Interface edits in an antibody Fv against a bacterial DUF4160 domain-containing protein

Target sequence: MPTVQQIPGPYRLYFYSFDCTEPPHVHVQRERMVCKFWLDPLMLCDNHGFTPHELRKIRHLIERYNDHIMEAWYEHCGETPDYD

Starting Fv: VH: QVQLVESGGGVVRPGRSLRLSCAASGFTFKDYIMNWVRQAPGKGLEWVAYISGRRGKKYYRDSVKGRFTISRDDSKNTLYLQMNSLRTEDTAVYYCARDLSYLFTSPSDDEENTVWGLGTTVTVSS VL: DIVMTQSPLSLSVTPGEPASISCRSSQSRYNSMDGDLIDWYLQKPGHSPQLLIYLVDDRSSGVPDRFSGSGSGTEYTLKISRVEAEDVGVYYCMQLTPNSSTFGQGTKLEIK

Predicted starting complex, target first:
Amino acid sequence: MPTVQQIPGPYRLYFYSFDCTEPPHVHVQRERMVCKFWLDPLMLCDNHGFTPHELRKIRHLIERYNDHIMEAWYEHCGETPDYD
Amino acid sequence: QVQLVESGGGVVRPGRSLRLSCAASGFTFKDYIMNWVRQAPGKGLEWVAYISGRRGKKYYRDSVKGRFTISRDDSKNTLYLQMNSLRTEDTAVYYCARDLSYLFTSPSDDEENTVWGLGTTVTVSS
Amino acid sequence: DIVMTQSPLSLSVTPGEPASISCRSSQSRYNSMDGDLIDWYLQKPGHSPQLLIYLVDDRSSGVPDRFSGSGSGTEYTLKISRVEAEDVGVYYCMQLTPNSSTFGQGTKLEIK
């Protein structure tokens, strides 16, 4: 399972290898809670266990670091990020 | 073992330029978002600039935009701050800081905390 | 630019007593009820800053559980349930937005 490198703290952001046929997205995990966000446009796709407050925090985290996450997505899926 | 070492500070007159460097070791530099933060004598912390990985997007505080350029050379594990048109209000200790690792931490990089250098002093005076 | 206002700017606390520091954002950059991302740092005398709390309420590794963060909207708080001598220093909140970061002006904590 390819992962956006494991991140210490409450949230783990990662990709599955089979995900590259879908639009850019990231999976987010804390303990038993998981969700999925599309990255462009930024939208919640799926949620298992996160509260609305926590989902808003996760959304802001992804917005803050969007460029870095998109770069990791394209590196994982074999494309160069189109940012300047 | 994680280390950030700033250099390039000095005393200069207003209108001149300086280039700060930050040598990084002990972690996978290219995977981290990097910041410059400054602290004027007797004052609080002030964020200056941030750069995402792989020569990604660059962000600046308004007061330095157009005068300062943040950059990185991942092959040399080095962060830079090119400071042009320096003003007396730019006088500060400048810190290099590794951003929070909660997004893209290598297993070998083991710390949740930001990592800061000891700083390099820039003095702009006539 | 967003202004982060800390209150109080200075605290003098008897060891074992609680302390509370507040931080107010002049506006939310997201134009919503969602609130902002807030980190808290401690700069001990003669040292570089260290992270205490990230993402409003998550404690950094190795930080004692007497430190806690809370808040939403434009108001955020760092609490120390029982102040110890090693807690002396200047505390900063920092707001993170997609385009910038902004520190508060700092709160100096001293032991009585």

The site centres on a helical stretch of the target, from Arg56 to Glu75, with a neighbouring segment around Pro10. Numbering is sequential along each chain; binder residues are labelled heavy or light, and unlabelled residues are the target's. All structures are computed, and every outcome is a prediction from a modelled interface, not a measurement.

The first mutant combines heavy Tyr32Ser and light Ser100Gly. The tyrosine grazes His68, and the original serine's backbone hydrogen-bonds to Arg64. The pair is annotated as reducing predicted affinity. No reliable pose emerges, so contacts cannot explain the loss.

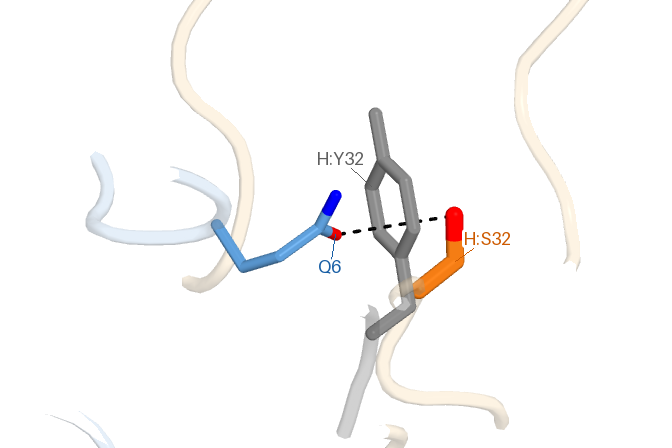
Heavy Tyr32Ser near target Gln6, with the old side chain gray, the new one orange and target residues blue. In every panel, a dashed line is a polar contact in that particular model; only those that persist from model to model count as bonds in the text.

Heavy Gly53Phe and light Leu55His replace a glycine whose backbone bonds to His68 and a leucine lying against Tyr11 and Lys57. Following these edits, the complex shows impaired predicted binding. Its geometry is uncertain, but crowding at the glycine site or poorer hydrophobic packing could be responsible.

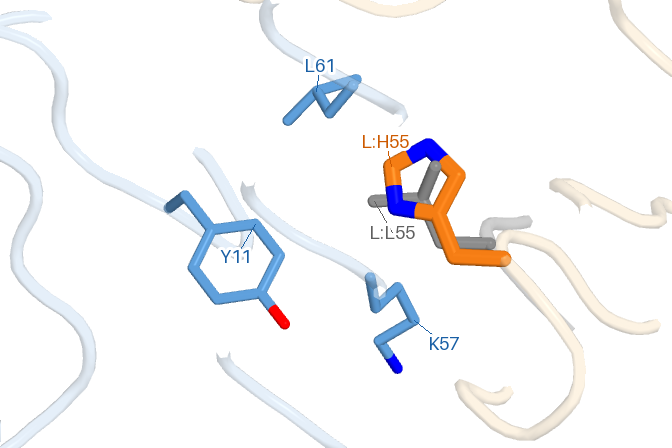
Light Leu55His with target Tyr11, Lys57 and Leu61.

Heavy Phe104Ile changes a ring resting on His68, Ile69 and Ala72, while light Arg29Tyr changes a residue without lasting contact. This mutant is classified as affinity-enhancing in the prediction and becomes the parent sequence, the base for further edits. The pose shifts: heavy Ile104 meets Ile7 and Arg12, heavy Leu103 reaches Phe15, and heavy Tyr102 and Ile104 both form main-chain hydrogen bonds with Leu13. This pairing of CDR-H3 with a target strand plausibly explains the gain, since light Tyr29 stays unengaged, although neither edit is tested alone.

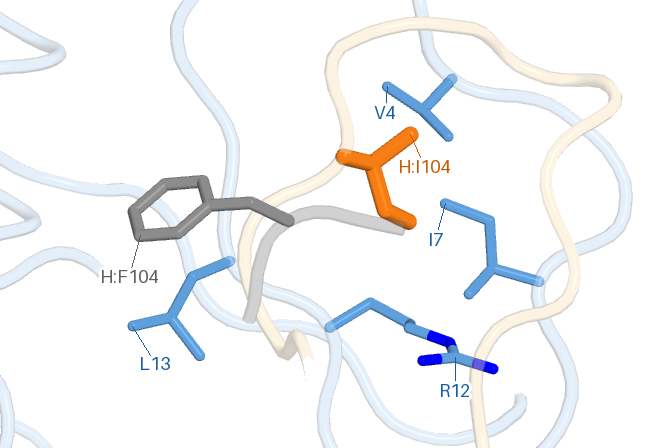
Heavy Phe104Ile with target Val4, Ile7, Arg12 and Leu13, the old binder overlaid on the new pose.

Heavy Tyr102Trp and heavy Leu103Gln alter that loop, where the tyrosine packs against Leu61 and Tyr65 and the leucine against Leu13, Phe15 and Ala72. When they enter the parent sequence, predicted binding declines sharply. No dependable pose results; placing a polar amide in a hydrophobic patch is one likely cost.

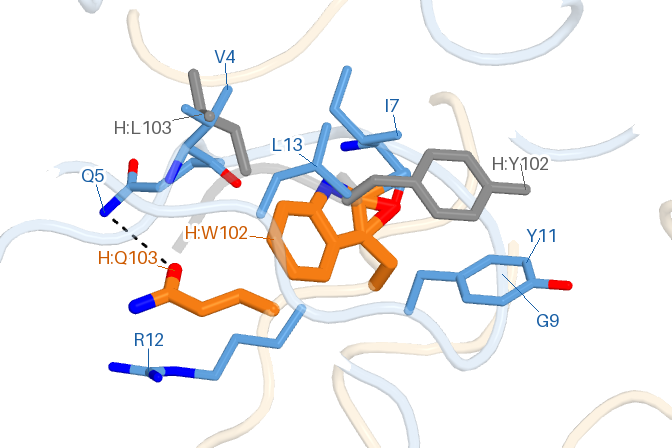
Heavy Tyr102Trp and Leu103Gln with target residues including Ile7, Tyr11, Arg12 and Leu13.

Heavy Thr105Gly, at a position without steady contact, accompanies light Gly35Ser, where the backbone bonds to His60. As for this pair, the binder ends up binding worse in the model. Light Ser35 only brushes His60, and CDR-H3 loses contacts with Arg12 and Phe15 despite gains elsewhere. Adding or removing glycine may change the shapes these loops prefer.

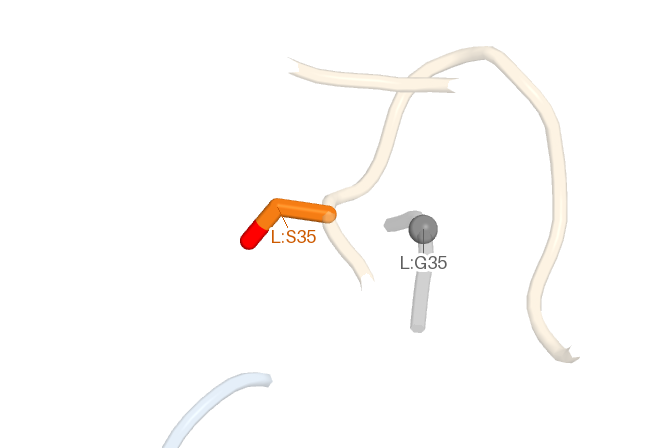
Light Gly35Ser, with no target residue near enough to draw.

Heavy Tyr102Phe removes the hydroxyl from the ring beside Leu61 and Tyr65, and light Tyr30Leu replaces a ring that touches His60 and bonds to its backbone. The computed annotation is affinity-reducing. Heavy Phe102 keeps its packing but loses the Leu13 backbone bond, while light Leu30 disengages, suggesting that hydrophobicity alone is insufficient at one or both sites.

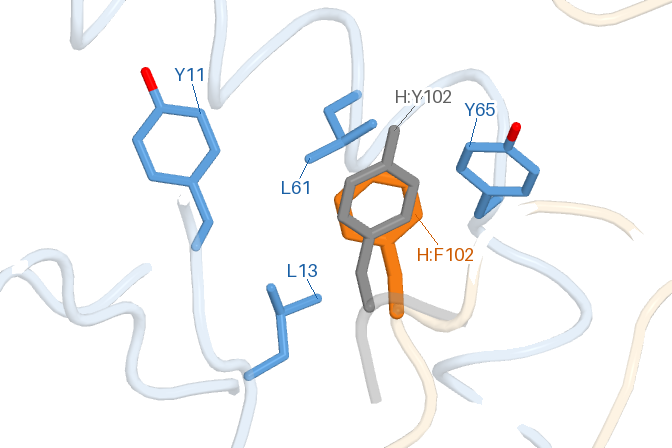
Heavy Tyr102Phe with target Tyr11, Leu13, Leu61 and Tyr65.

Heavy Tyr50Thr and heavy Tyr59His replace tyrosines that respectively lean on Arg64 and hydrogen-bond to Asp67. Following these edits, modelled binding is impaired. Neither new residue holds a contact, probably because the shorter side chains lack the reach.

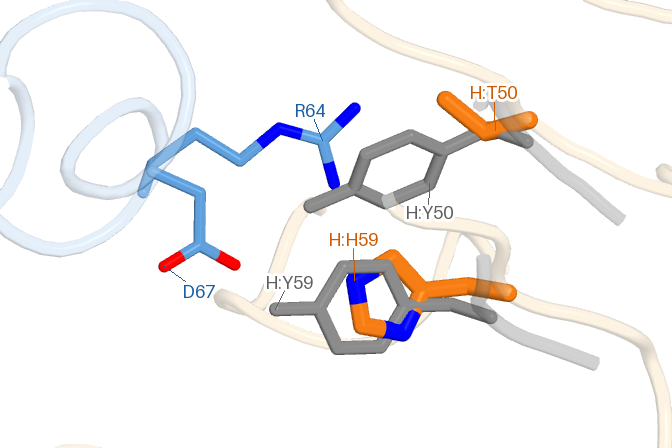
Heavy Tyr59His and Tyr50Thr with target Arg64 and Asp67.

Heavy Gly56Lys and light Asp58Tyr change a glycine whose backbone bonds to Glu71 and an aspartate salt-bridged to Arg30 and Lys57. The mutant's predicted classification is affinity-reducing. Light Tyr58 rests on Pro10 without either bridge, and heavy Lys56 merely grazes Asp84. Lost charge pairing is a likely cause, although the bond from heavy Tyr102 to Leu13 also disappears.

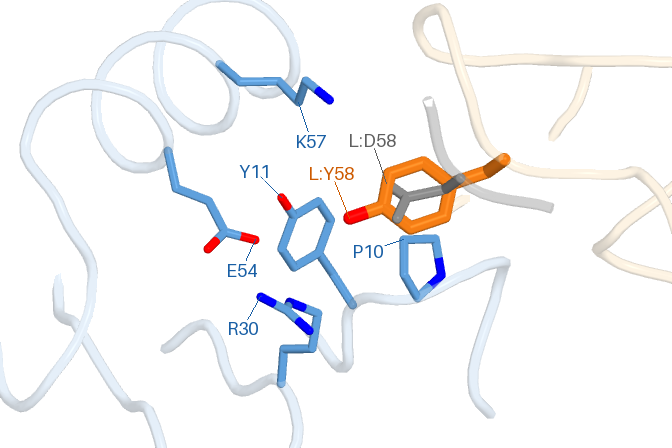
Light Asp58Tyr with target Pro10, Tyr11, Arg30, Glu54 and Lys57.

Heavy Lys30Thr removes a lysine without stable contact, and heavy Asp99Glu lengthens an acid that bridges to Arg64 and bonds to Tyr65. When both enter the parent sequence, predicted binding improves, and they are carried forward. Heavy Glu99 keeps the same partners, heavy Thr30 skims His68, and light Asp34 gains a hydrogen bond to His53. The longer acid may fit more comfortably, but the contacts do not single out either edit.

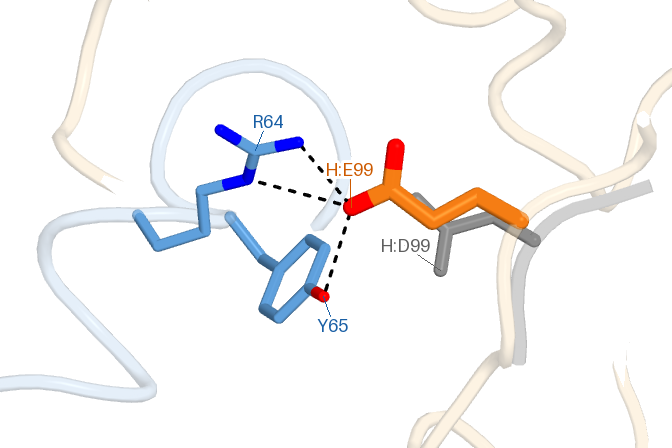
Heavy Asp99Glu with target Arg64 and Tyr65.

Heavy Tyr102Trp returns at the Leu61 and Tyr65 contact, now with light Asp34Gly, which removes an acid bonded to His53 and bridged to Arg56. As for this mutant, it is expected to bind worse. Heavy Trp102 keeps the tyrosine's contacts and adds Pro10 and Tyr11, whereas light Gly34 scarcely reaches the target. This points toward the missing acid and suggests that heavy Leu103Gln contributed to the earlier sharp decline, without showing that tryptophan is harmless.

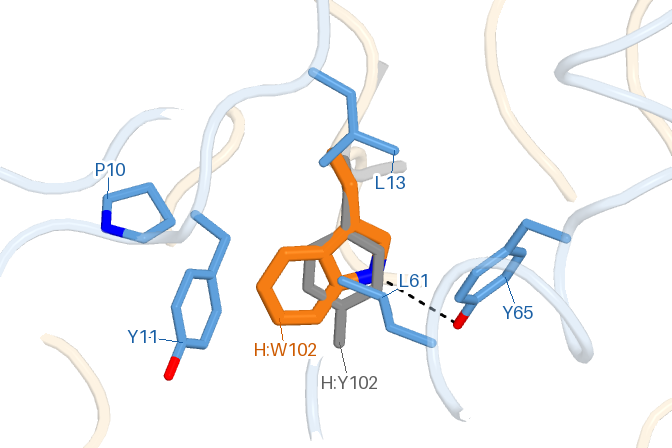
Heavy Tyr102Trp with target Pro10, Tyr11, Leu13, Leu61 and Tyr65.

Heavy Ser52Arg enlarges a residue lightly touching Asp67 and Glu71, and light Val56Ala trims one without steady contact. The pair is annotated as strongly reducing predicted affinity. No trustworthy pose is found; arginine may be too bulky here despite the nearby acids.

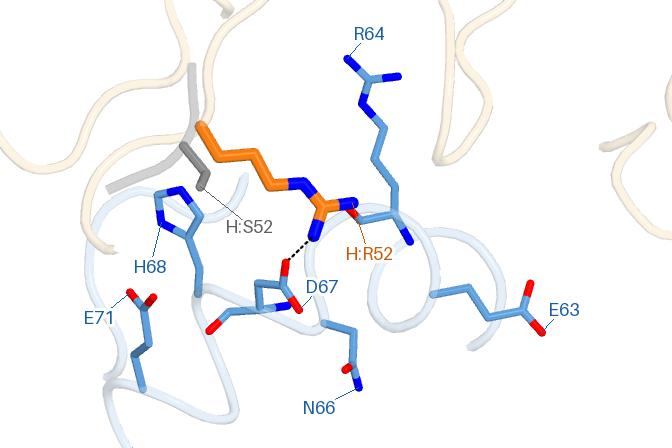
Heavy Ser52Arg with target residues including Asp67, His68 and Glu71.

Heavy Ser52Arg is next paired with heavy Ile104Met, replacing the isoleucine that contacts Arg12 and pairs with Leu13. Following these edits, the complex shows greatly impaired predicted binding. The pose is again unresolved. Suspicion falls on the shared arginine, though losing the branched isoleucine could also matter.

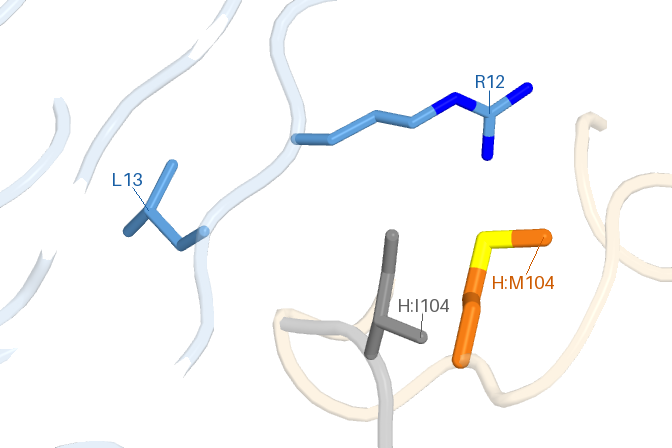
Heavy Ile104Met with target Arg12 and Leu13, the mutant overlaid on the earlier design's pose.

Heavy Arg54His and heavy Leu103Tyr replace an arginine salt-bridged to Glu75 and the leucine against Leu13 and Phe15. The prediction classifies this mutant as strongly affinity-reducing. Without a reliable pose, the reasons are tentative: mostly neutral histidine is a poor partner for Glu75, and tyrosine may be too large or polar for the leucine's place.

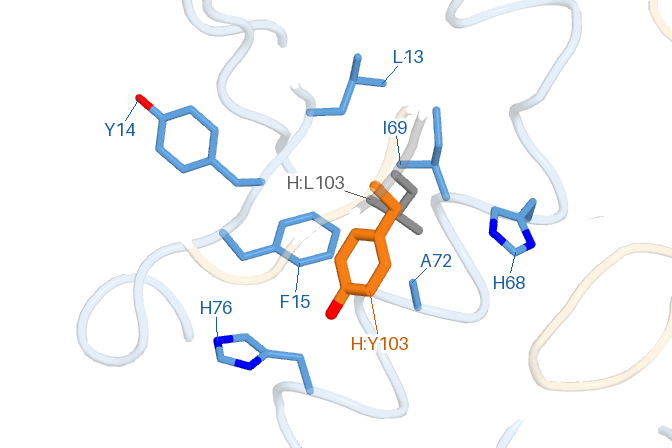
Heavy Leu103Tyr with target residues including Leu13, Phe15, Ile69 and Ala72.

Heavy Tyr32Phe and heavy Leu100Arg change residues that just graze His68 and Tyr65, respectively. When they are introduced, predicted binding improves, and both join the parent sequence. Heavy Phe32 still only skims His68, and heavy Arg100 brushes Pro10 and Tyr65. These marginal contacts do not explain the gain.

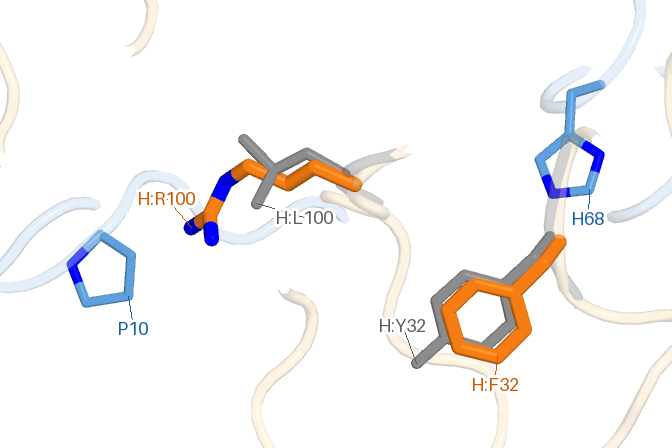
Heavy Leu100Arg and Tyr32Phe with target Pro10 and His68.

Heavy Ser52Gln replaces a serine now hydrogen-bonded to Glu71, and heavy Arg100Gly removes the side chain near Pro10 and Tyr65. As for these edits, the binder ends up binding far worse in the model. Heavy Gln52 bonds to the backbone of Arg64 and Asp67 in a shifted pose, while heavy Tyr59 loses its bond to Asp67 and heavy Tyr102 its bond to Leu13. Limited room at heavy position 52 would fit all three mutants there, although glycine may also loosen CDR-H3.

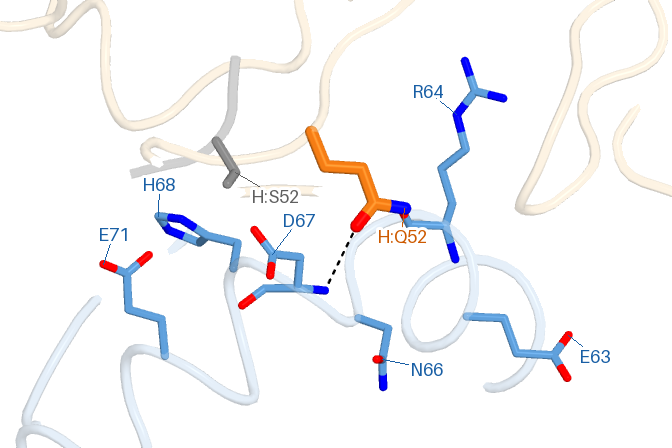
Heavy Ser52Gln with target residues including Arg64, Asp67 and Glu71.

The best design carries heavy Lys30Thr, Tyr32Phe, Asp99Glu, Leu100Arg and Phe104Ile, together with light Arg29Tyr. It is predicted to bind far better than the start, with moderate confidence in its modelled interface.

Final Fv: VH: QVQLVESGGGVVRPGRSLRLSCAASGFTFTDFIMNWVRQAPGKGLEWVAYISGRRGKKYYRDSVKGRFTISRDDSKNTLYLQMNSLRTEDTAVYYCARERSYLITSPSDDEENTVWGLGTTVTVSS VL: DIVMTQSPLSLSVTPGEPASISCRSSQSYYNSMDGDLIDWYLQKPGHSPQLLIYLVDDRSSGVPDRFSGSGSGTEYTLKISRVEAEDVGVYYCMQLTPNSSTFGQGTKLEIK

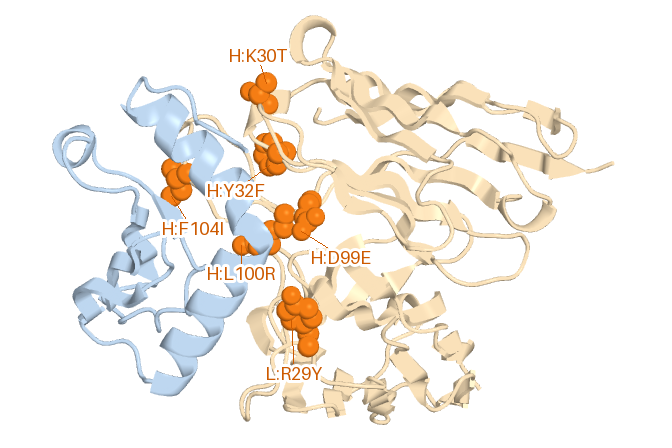
The final complex, with the target pale blue, the binder pale orange and side chains that differ from the start as orange spheres.

Against this target, the predictions favor a CDR-H3 that pairs its backbone with Leu13, using tyrosine at heavy 102, leucine at heavy 103 and isoleucine at heavy 104. They also favor complementary charges: acids at heavy 99 for Arg64, light 34 for Arg56, light 57 for Lys57 and light 58 for Arg30, with arginine at heavy 54 for Glu75. Tyrosines at heavy 50, heavy 59 and light 30 supply packing or hydrogen bonds along the helical face. Because every edit comes paired, these individual preferences remain inferences. The predictions disfavor bulky residues at heavy 52, polar replacements at heavy 103, shortening the contacting tyrosines and removing the light chain's salt-bridging acids.